# Reshaping a minibinder against a LAGLIDADG endonuclease

The starting design is an 81-residue minibinder that rests three helices against a LAGLIDADG endonuclease from Gigasporaceae, possibly a single domain of it. Every structure and binding outcome here is computed, not measured in an assay.

Target sequence: MEDDCNDALNYRIKYKIGLCLLSGVGCTQEIDKGYKKIVEAESLGLPDAKSWLNKYRNKNDYGTLEAKKLLLYK

Starting design: SSSSEASEEEKMMILAALFAKMPKSERKRFNKLQNKYIKKAERLLDEFDNGSPKERKEIRAELRKELAKMNNVEAEIKKAA

Folding the sequences together gives this model.
Amino acid sequence: MEDDCNDALNYRIKYKIGLCLLSGVGCTQEIDKGYKKIVEAESLGLPDAKSWLNKYRNKNDYGTLEAKKLLLYK
Amino acid sequence: SSSSEASEEEKMMILAALFAKMPKSERKRFNKLQNKYIKKAERLLDEFDNGSPKERKEIRAELRKELAKMNNVEAEIKKAA
Repeated sequence: MEDDCNDALNYRIKYKIGLCLLSGVGCTQEIDKGYKKIVEAESLGLPDAKSWLNKYRNKNDYGTLEAKKLLLYK
Repeated sequence: SSSSEASEEEKMMILAALFAKMPKSERKRFNKLQNKYIKKAERLLDEFDNGSPKERKEIRAELRKELAKMNNVEAEIKKAA
């Protein structure tokens, strides 16, 4: 029971850290590091991270590297 | 018009817009807090992933605390904005 909650915890934290680093909200903005964190969360099977990467990897506004730059250099 | 449900990403984008409008002193205060929590969480995640030979359960408990702290900072940013 507790372990199930903690399993979700690990990838949720990686995803949140990634979003913080990409946006610079509450931290020094680090584009590459933030993107890598979300990729790590995807590799652990987090559906939200997979959805995020599909959204930005495949879309012009917030796709892969260009969306990462647009999100962070606005 | 507003959407019915916001994803974690959408919530963070809204926070980013609110955060950018805050006074510099407030942004520095929140950056100090969240950066501290992120750094510790990153270290804990790395230790967990590397298979700390002893107590992954203990590391998970620490990660739960860090997540709660990060969530609290976000809530404070939203309230202060």

On binder helix 1, Met12 lies against target Leu19, Cys20 and Val25. Helix 2 runs past the target loop containing Gly26 and Cys27, and its Glu42 forms a salt bridge with target Lys33. Helix 3 sets Leu63 and Leu67 against target Ile13.

Each trial changes the working design, meaning the best binder so far.

## Trial 1: N31T+N35D+K40R

Q: Is N31T+N35D+K40R predicted to bind more poorly than the starting design?

A: No, about equally, so the start remains the working design. On helix 2, Thr31 gives up hydrogen bonds to the backbone of target Gly26 and Cys27, while Asp35 bonds to target Thr28 instead of Gly26. Losses and gains may cancel. Binder Arg40 makes no lasting contact.

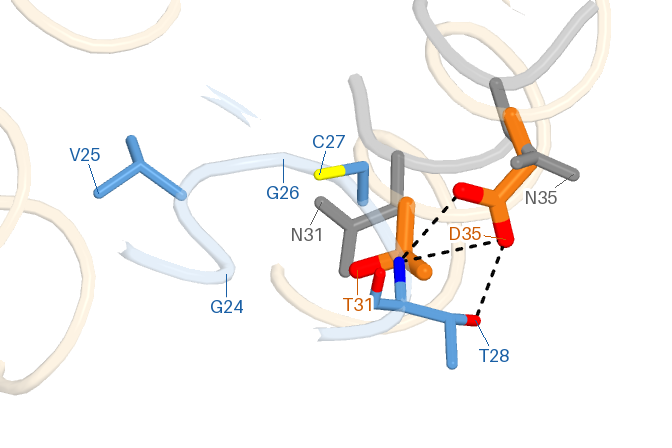
N31T and N35D beside target Gly24 to Thr28, with old side chains gray, new ones orange and target residues blue. Here and below, any dashes link polar atoms that lie close in one sampled model; a bond that most other predictions lack is treated as absent in the text.

## Trial 2: L63F+E74Q

Q: Could you check whether L63F+E74Q gives the target a stronger predicted partner?

A: No, an equivalent one, and neither change is kept. On helix 3, Phe63 reaches target Leu9 and Asn10 as well as Ile13. Binder Gln74 replaces a salt bridge to target Lys16 with a hydrogen bond, perhaps offsetting the ring's wider coverage.

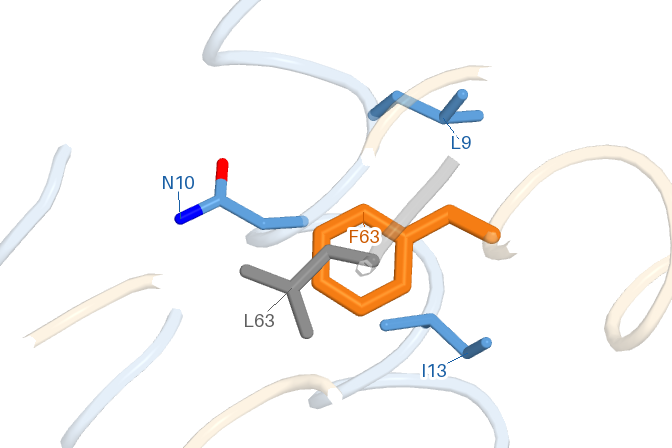
L63F beside target Leu9, Asn10 and Ile13.

## Trial 3: E8Q+D49F

Q: True or false: E8Q+D49F would boost predicted affinity.

A: False; it goes down. The changes remove binder Glu8, which paired with target Lys16, and put an oily ring at position 49, which had no steady partner. The variant cannot be placed reliably, so the lost charge pair is only a possible cause.

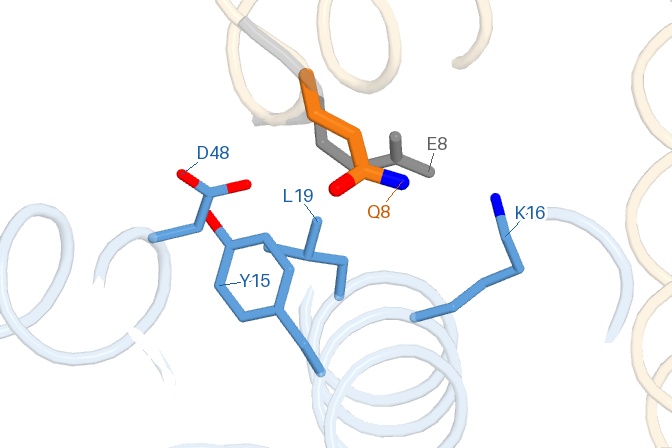
E8Q laid onto the earlier pose, near target Tyr15, Lys16, Leu19 and Asp48.

## Trial 4: F19W+E42L

Q: Which better describes F19W+E42L: a stronger predicted binder than the working design, or a weaker one?

A: A stronger binder, and it becomes the working design. On helix 1, Trp19 keeps target Val25 and extends over Gly26. On helix 2, Leu42 surrenders the salt bridge to target Lys33 but meets Ile17 while staying against Lys37. Burying more nonpolar surface probably repays the lost charge pair, though neither change can take sole credit.

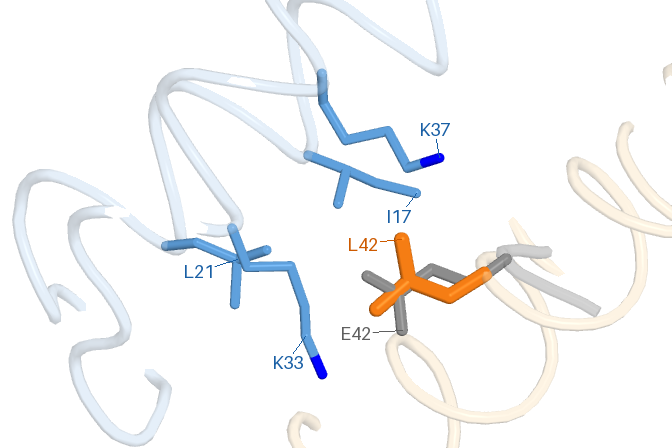
E42L among target Ile17, Leu21, Lys33 and Lys37.

## Trial 5: N35L+L63R

Q: Is the N35L+L63R variant expected to be a poorer binder?

A: Yes, far poorer, with no trustworthy pose. Leucine's side chain cannot hydrogen-bond to target Thr28 as binder Asn35 did, and arginine brings a charge where binder Leu63 met the oily target Ile13. Either mismatch could be responsible.

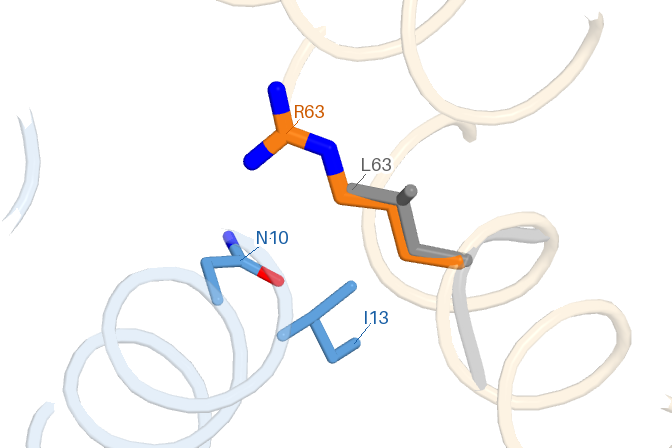
L63R laid onto the earlier pose, near target Asn10 and Ile13.

## Trial 6: M12V+L15I

Q: Does M12V+L15I give the target a stronger partner in the predictions?

A: No, a weaker one. Binder Met12 reached target Cys20, Val25 and Leu71, whereas the shorter Val12 meets only target Leu19. Binder Ile15 preserves the contact with target Val25. Lost reach may matter, and both new residues branch near the backbone, which helices tend to disfavor.

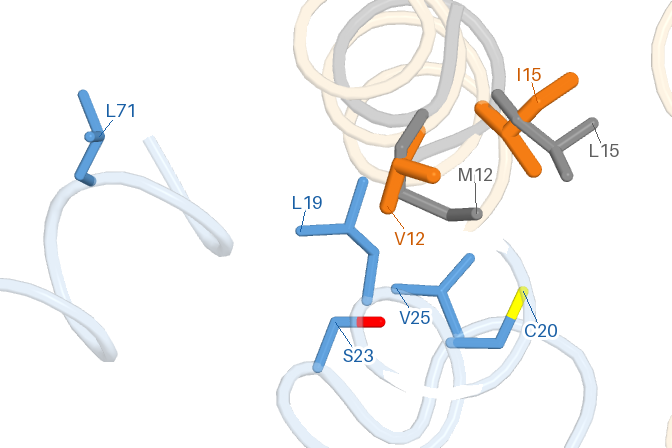
M12V and L15I near target Leu19, Cys20, Ser23, Val25 and Leu71.

## Trial 7: W19H+N31Q+L42Q+L45F

Q: True or false: W19H+N31Q+L42Q+L45F would raise computed affinity.

A: False; it falls steeply. Binder His19 loses target Val25, binder Gln42 loses target Ile17, and binder Gln31 drops a hydrogen bond to target Cys27. Binder Phe45 adds target Asn10 and Ile13, but that apparently cannot make up for more polar residues at 19 and 42.

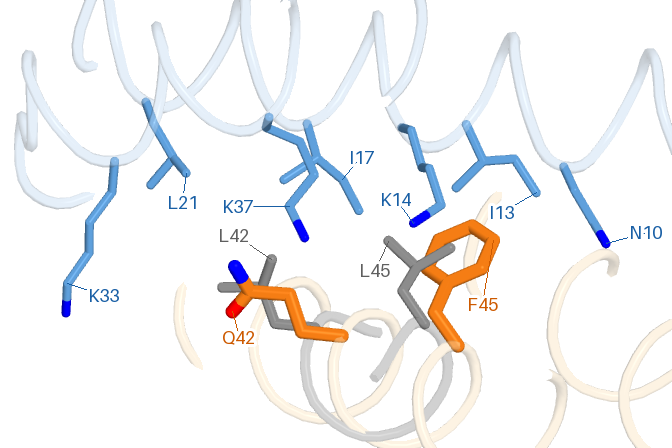
L45F and L42Q near target Asn10, Ile13, Lys14, Ile17 and Lys37.

## Trial 8: A16P+E74Q

Q: Is A16P+E74Q better described as a stronger or a weaker modelled binder?

A: A weaker one, and the pose shifts. Binder Pro16 touches target Leu65 instead of Leu71 and Leu72, and binder positions 9 and 74 lose their salt bridges to target Lys55 and Lys16, respectively. Gln74's new hydrogen bonds do not rescue the binder. Proline may distort helix 1, though it is not tested alone.

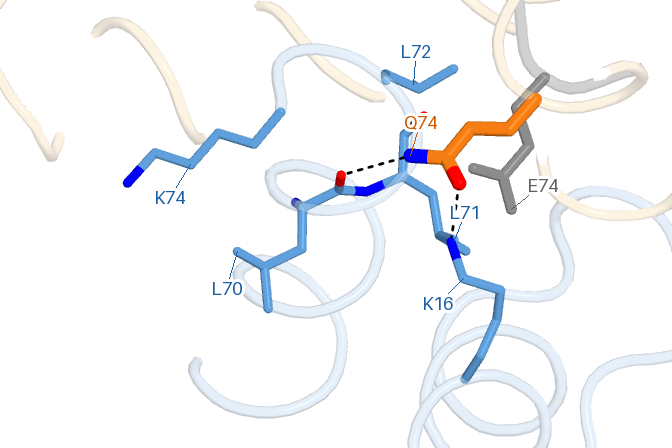
E74Q near target Lys16, Leu70 and Leu71, with the old binder laid onto the new pose.

## Trial 9: K24P+N31T+A61R+M70I

Q: Does K24P+N31T+A61R+M70I make a poorer predicted binder?

A: No, a better one, and all four changes carry forward. Binder positions 24 and 61 stay clear of the interface, Thr31 loses the hydrogen bond to target Cys27, and binder Ile70 only grazes target Lys16 and Ile17, where methionine rested. Binder Leu42 does gain target Leu21, but the contacts do not clearly explain the improvement.

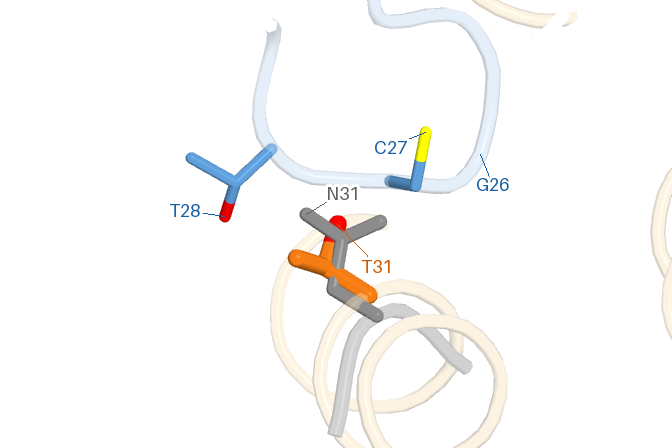
N31T beside target Gly26, Cys27 and Thr28.

## Trial 10: N35Q+L67M+E74Q

Q: Could you check whether N35Q+L67M+E74Q is modelled as a stronger partner?

A: Yes, a stronger partner, and the new working design. Binder Met67 adds target Ile17 to Ile13 and Lys16, perhaps because its flexible chain follows that helix more closely. Binder Gln35 keeps a bond to the backbone of target Thr28 and touches Cys27, while binder Gln34 gains bonds to the backbone of target Val25 and Gly26. Together these seem to outweigh the salt bridge lost at binder position 74.

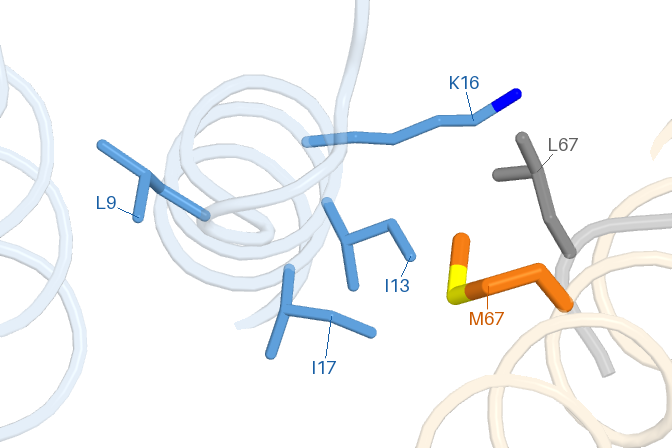
L67M beside target Leu9, Ile13, Lys16 and Ile17.

## Trial 11: Q34S+F48N+N71W

Q: True or false: Q34S+F48N+N71W would improve expected affinity.

A: False; it drops sharply. The binder's short Ser34 still bonds to target Gly26 but misses Val25. Binder Asn48 hardly reaches target Asn10, which phenylalanine covered, and binder Trp71 forfeits the hydrogen bond to target Lys16. These scattered losses plausibly add up.

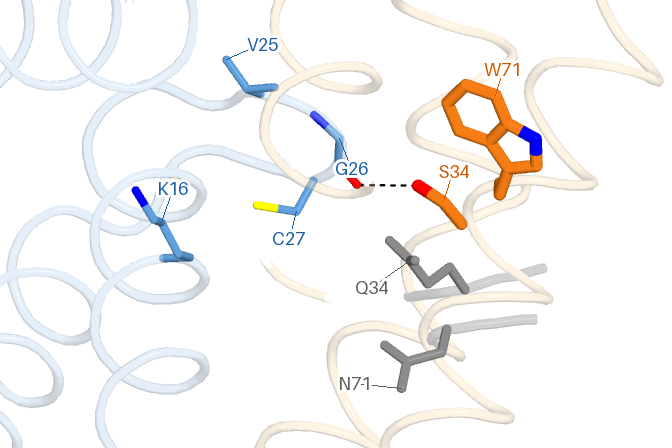
Q34S and N71W with target Lys16, Val25, Gly26 and Cys27.

## Trial 12: L42I+L45F+M67L

Q: Which fits L42I+L45F+M67L better: stronger predicted binding, or weaker?

A: Weaker. Binder Ile42 keeps target Ile17 but loses Leu21 and Lys37, binder Leu67 lets go of target Ile17, and binder Phe45 finds no new partners. Binder Asp49 also loses its salt bridge to target Lys14. All the replacements are hydrophobic, which suggests that shape matters too.

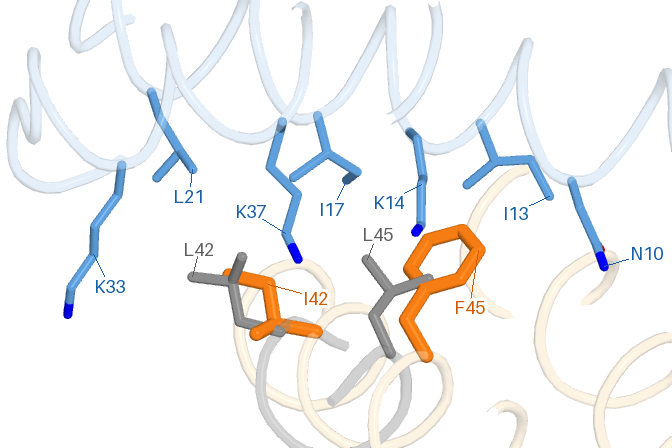
L45F and L42I near target Ile13, Lys14, Ile17, Leu21 and Lys37.

## Trial 13: S1K+L45N+N71Y

Q: Is S1K+L45N+N71Y computed to be a poorer binder?

A: Yes, much poorer. Binder Leu45 lay against target Asn10, Ile13 and Lys14; asparagine there hydrogen-bonds to target Asn10, Lys14 and Lys37 but abandons Ile13. Binder Tyr71 still bonds to target Lys16, and binder Lys1 has no steady partner. Hydrogen bonds must compete with water, so they may be poor payment for lost hydrophobic contact.

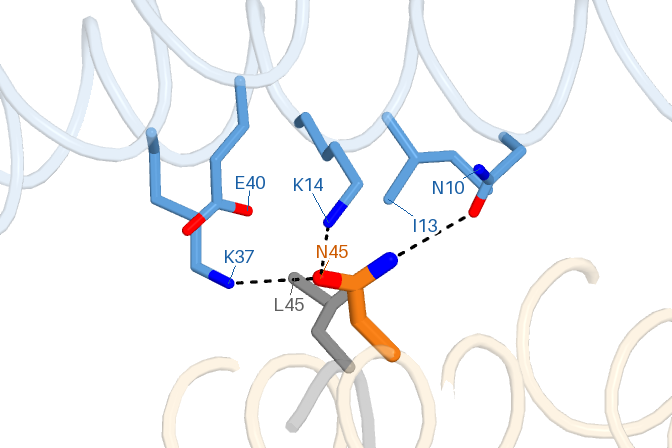
L45N among target Asn10, Ile13, Lys14, Lys37 and Glu40.

## Trial 14: F30M+M67H

Q: Would F30M+M67H give the target a stronger predicted partner?

A: No, a far weaker one. Binder His67 hydrogen-bonds to target Lys16 but loses Ile17, while binder position 30 only brushes target Gly26 before and after. A polar ring beside target Ile13 is the likelier culprit, although contacts with the target loop also slip.

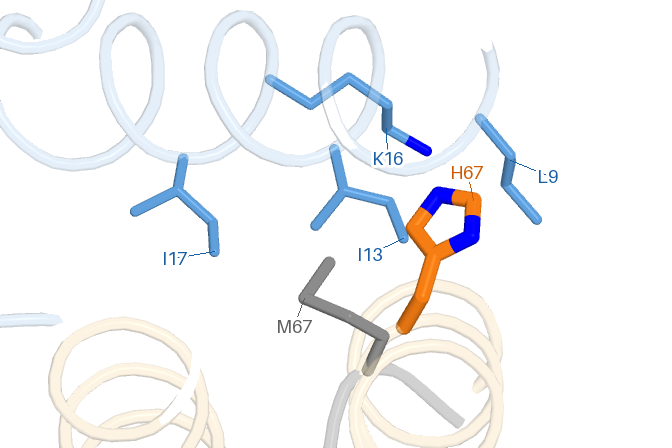
M67H beside target Leu9, Ile13, Lys16 and Ile17.

## Trial 15: S1L+I38Q

Q: True or false: S1L+I38Q would boost modelled affinity.

A: False; it goes down. Binder Leu1 stays off the interface, and Gln38 keeps target Cys27 while adding Ile17. However, binder Leu42 loses target Leu21, and binder Gln34 loses its bond to target Gly26. An amide may sit badly on this largely nonpolar patch.

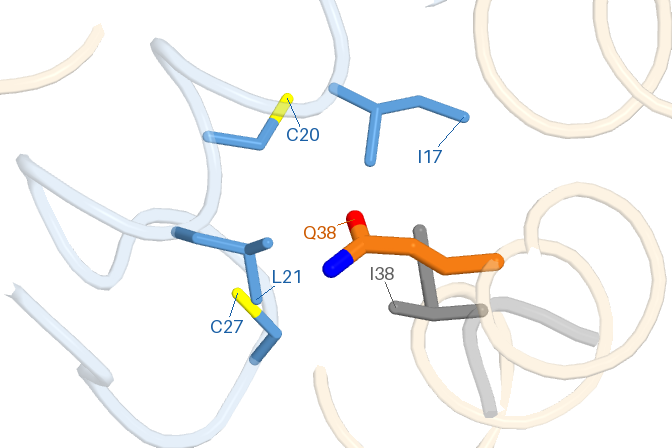
I38Q near target Ile17, Cys20, Leu21 and Cys27.

## Trial 16: M12L+D49E+R60E+I70E

Q: Is M12L+D49E+R60E+I70E expected to be a stronger binder or a weaker one?

A: A much weaker one, with a shifted pose. Binder Leu12 keeps methionine's partners, and Glu49 still pairs with target Lys14. Binder Glu60 moves from target Ala8 to Asn6, and binder Glu70 gains a salt bridge to target Lys16. Yet binder Leu15 loses target Val25 and binder Gln34 loses its loop hydrogen bonds, so the new charges may pull the binder out of position.

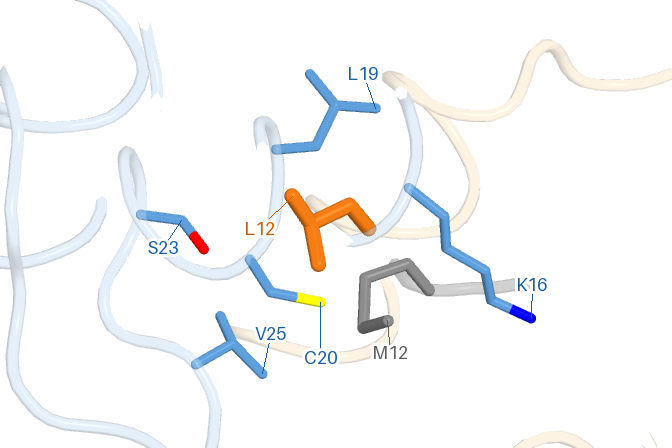
M12L near target Lys16, Leu19, Cys20, Ser23 and Val25.

## Trial 17: L15E+R60K+M67K

Q: Is L15E+R60K+M67K a poorer binder in the predictions?

A: Yes, by a wide margin. Binder Glu15 scarcely meets target Val25, binder Lys67 trades target Lys16 and Ile17 for Leu9, and binder Met12 loses target Cys20 and Val25. Charges on these nonpolar contacts probably cost more than binder Lys60 earns from a new salt bridge to target Asp7.

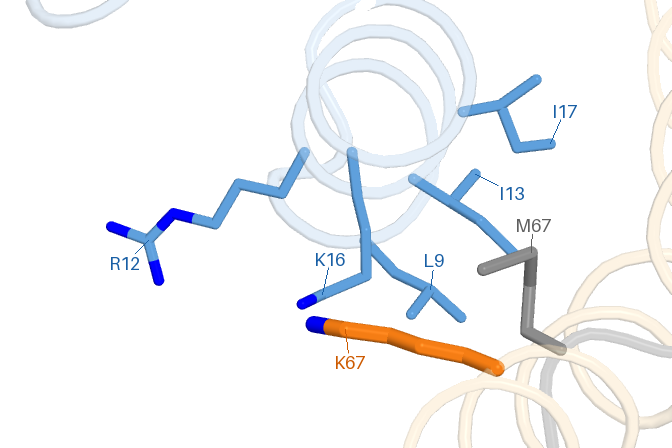
M67K near target Leu9, Arg12, Ile13, Lys16 and Ile17.

## Trial 18: M12Y+L42A

Q: Could you check whether M12Y+L42A makes a stronger computed partner?

A: No, a far weaker one. Binder Tyr12 keeps target Leu19 and Cys20 but loses Ser23 and Val25. Binder Ala42 loses target Leu21 and only skims Ile17 and Lys37. Binder Ile38 and Ala41 pick up target Ile17, apparently without replacing what leucine supplied.

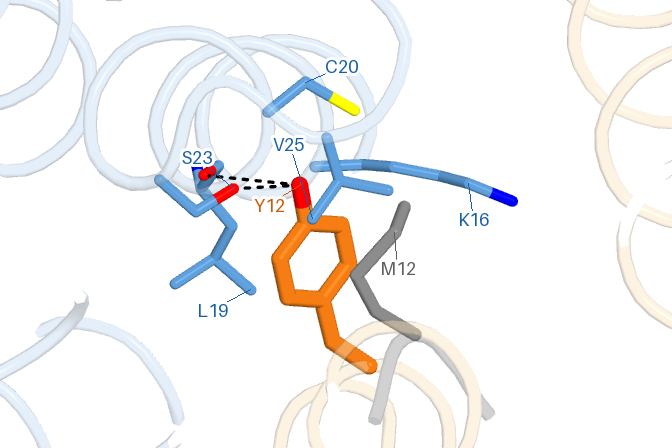
M12Y near target Lys16, Leu19, Cys20, Ser23 and Val25.

## What this target wants from a binder

The best design comes from trial 10 and is predicted to bind far better than the start. It carries F19W+K24P+N31T+N35Q+E42L+A61R+L67M+M70I+E74Q.

Final design: SSSSEASEEEKMMILAALWAKMPPSERKRFTKLQQKYIKKALRLLDEFDNGSPKERKEIRRELRKEMAKINNVQAEIKKAA

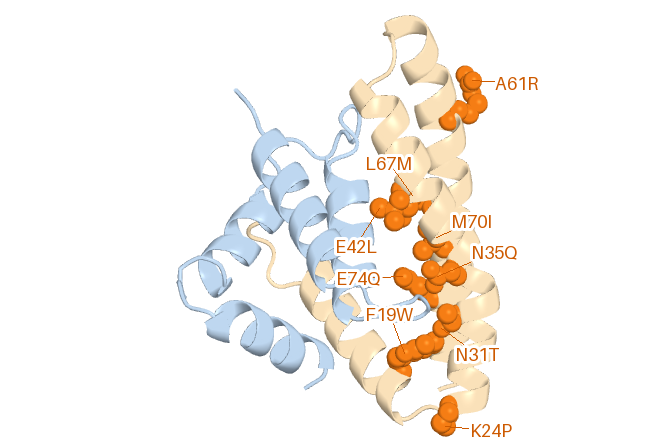
The final complex, with the target pale blue, the binder pale orange and side chains that differ from the start as orange spheres.

Because the changes come in groups, each position's role is an inference. The predictions chiefly favor hydrophobic cover for target Ile13, Ile17 and Leu21, supplied by binder Leu42, Leu45, Leu63 and Met67. Phenylalanine also appears tolerable at binder position 63.

At the target loop from Val25 to Thr28, they favor nonpolar contact from binder Met12, Leu15, Trp19 and Ile38, with Gln34 and Gln35 long enough to hydrogen-bond to the loop's backbone. Around these patches, binder Glu9, Asp46, Asp49 and Asn71 offer charged or polar partners to target Lys55, Lys37, Lys14 and Lys16, respectively.

The predictions disfavor variants with polar or charged residues at binder positions 15, 19, 38, 42, 45, 63 or 67, shorter side chains at 12, 34 or 42, or proline at 16. They suggest avoiding any new salt bridge or hydrogen bond that costs the hydrophobic cover or the grip on the loop.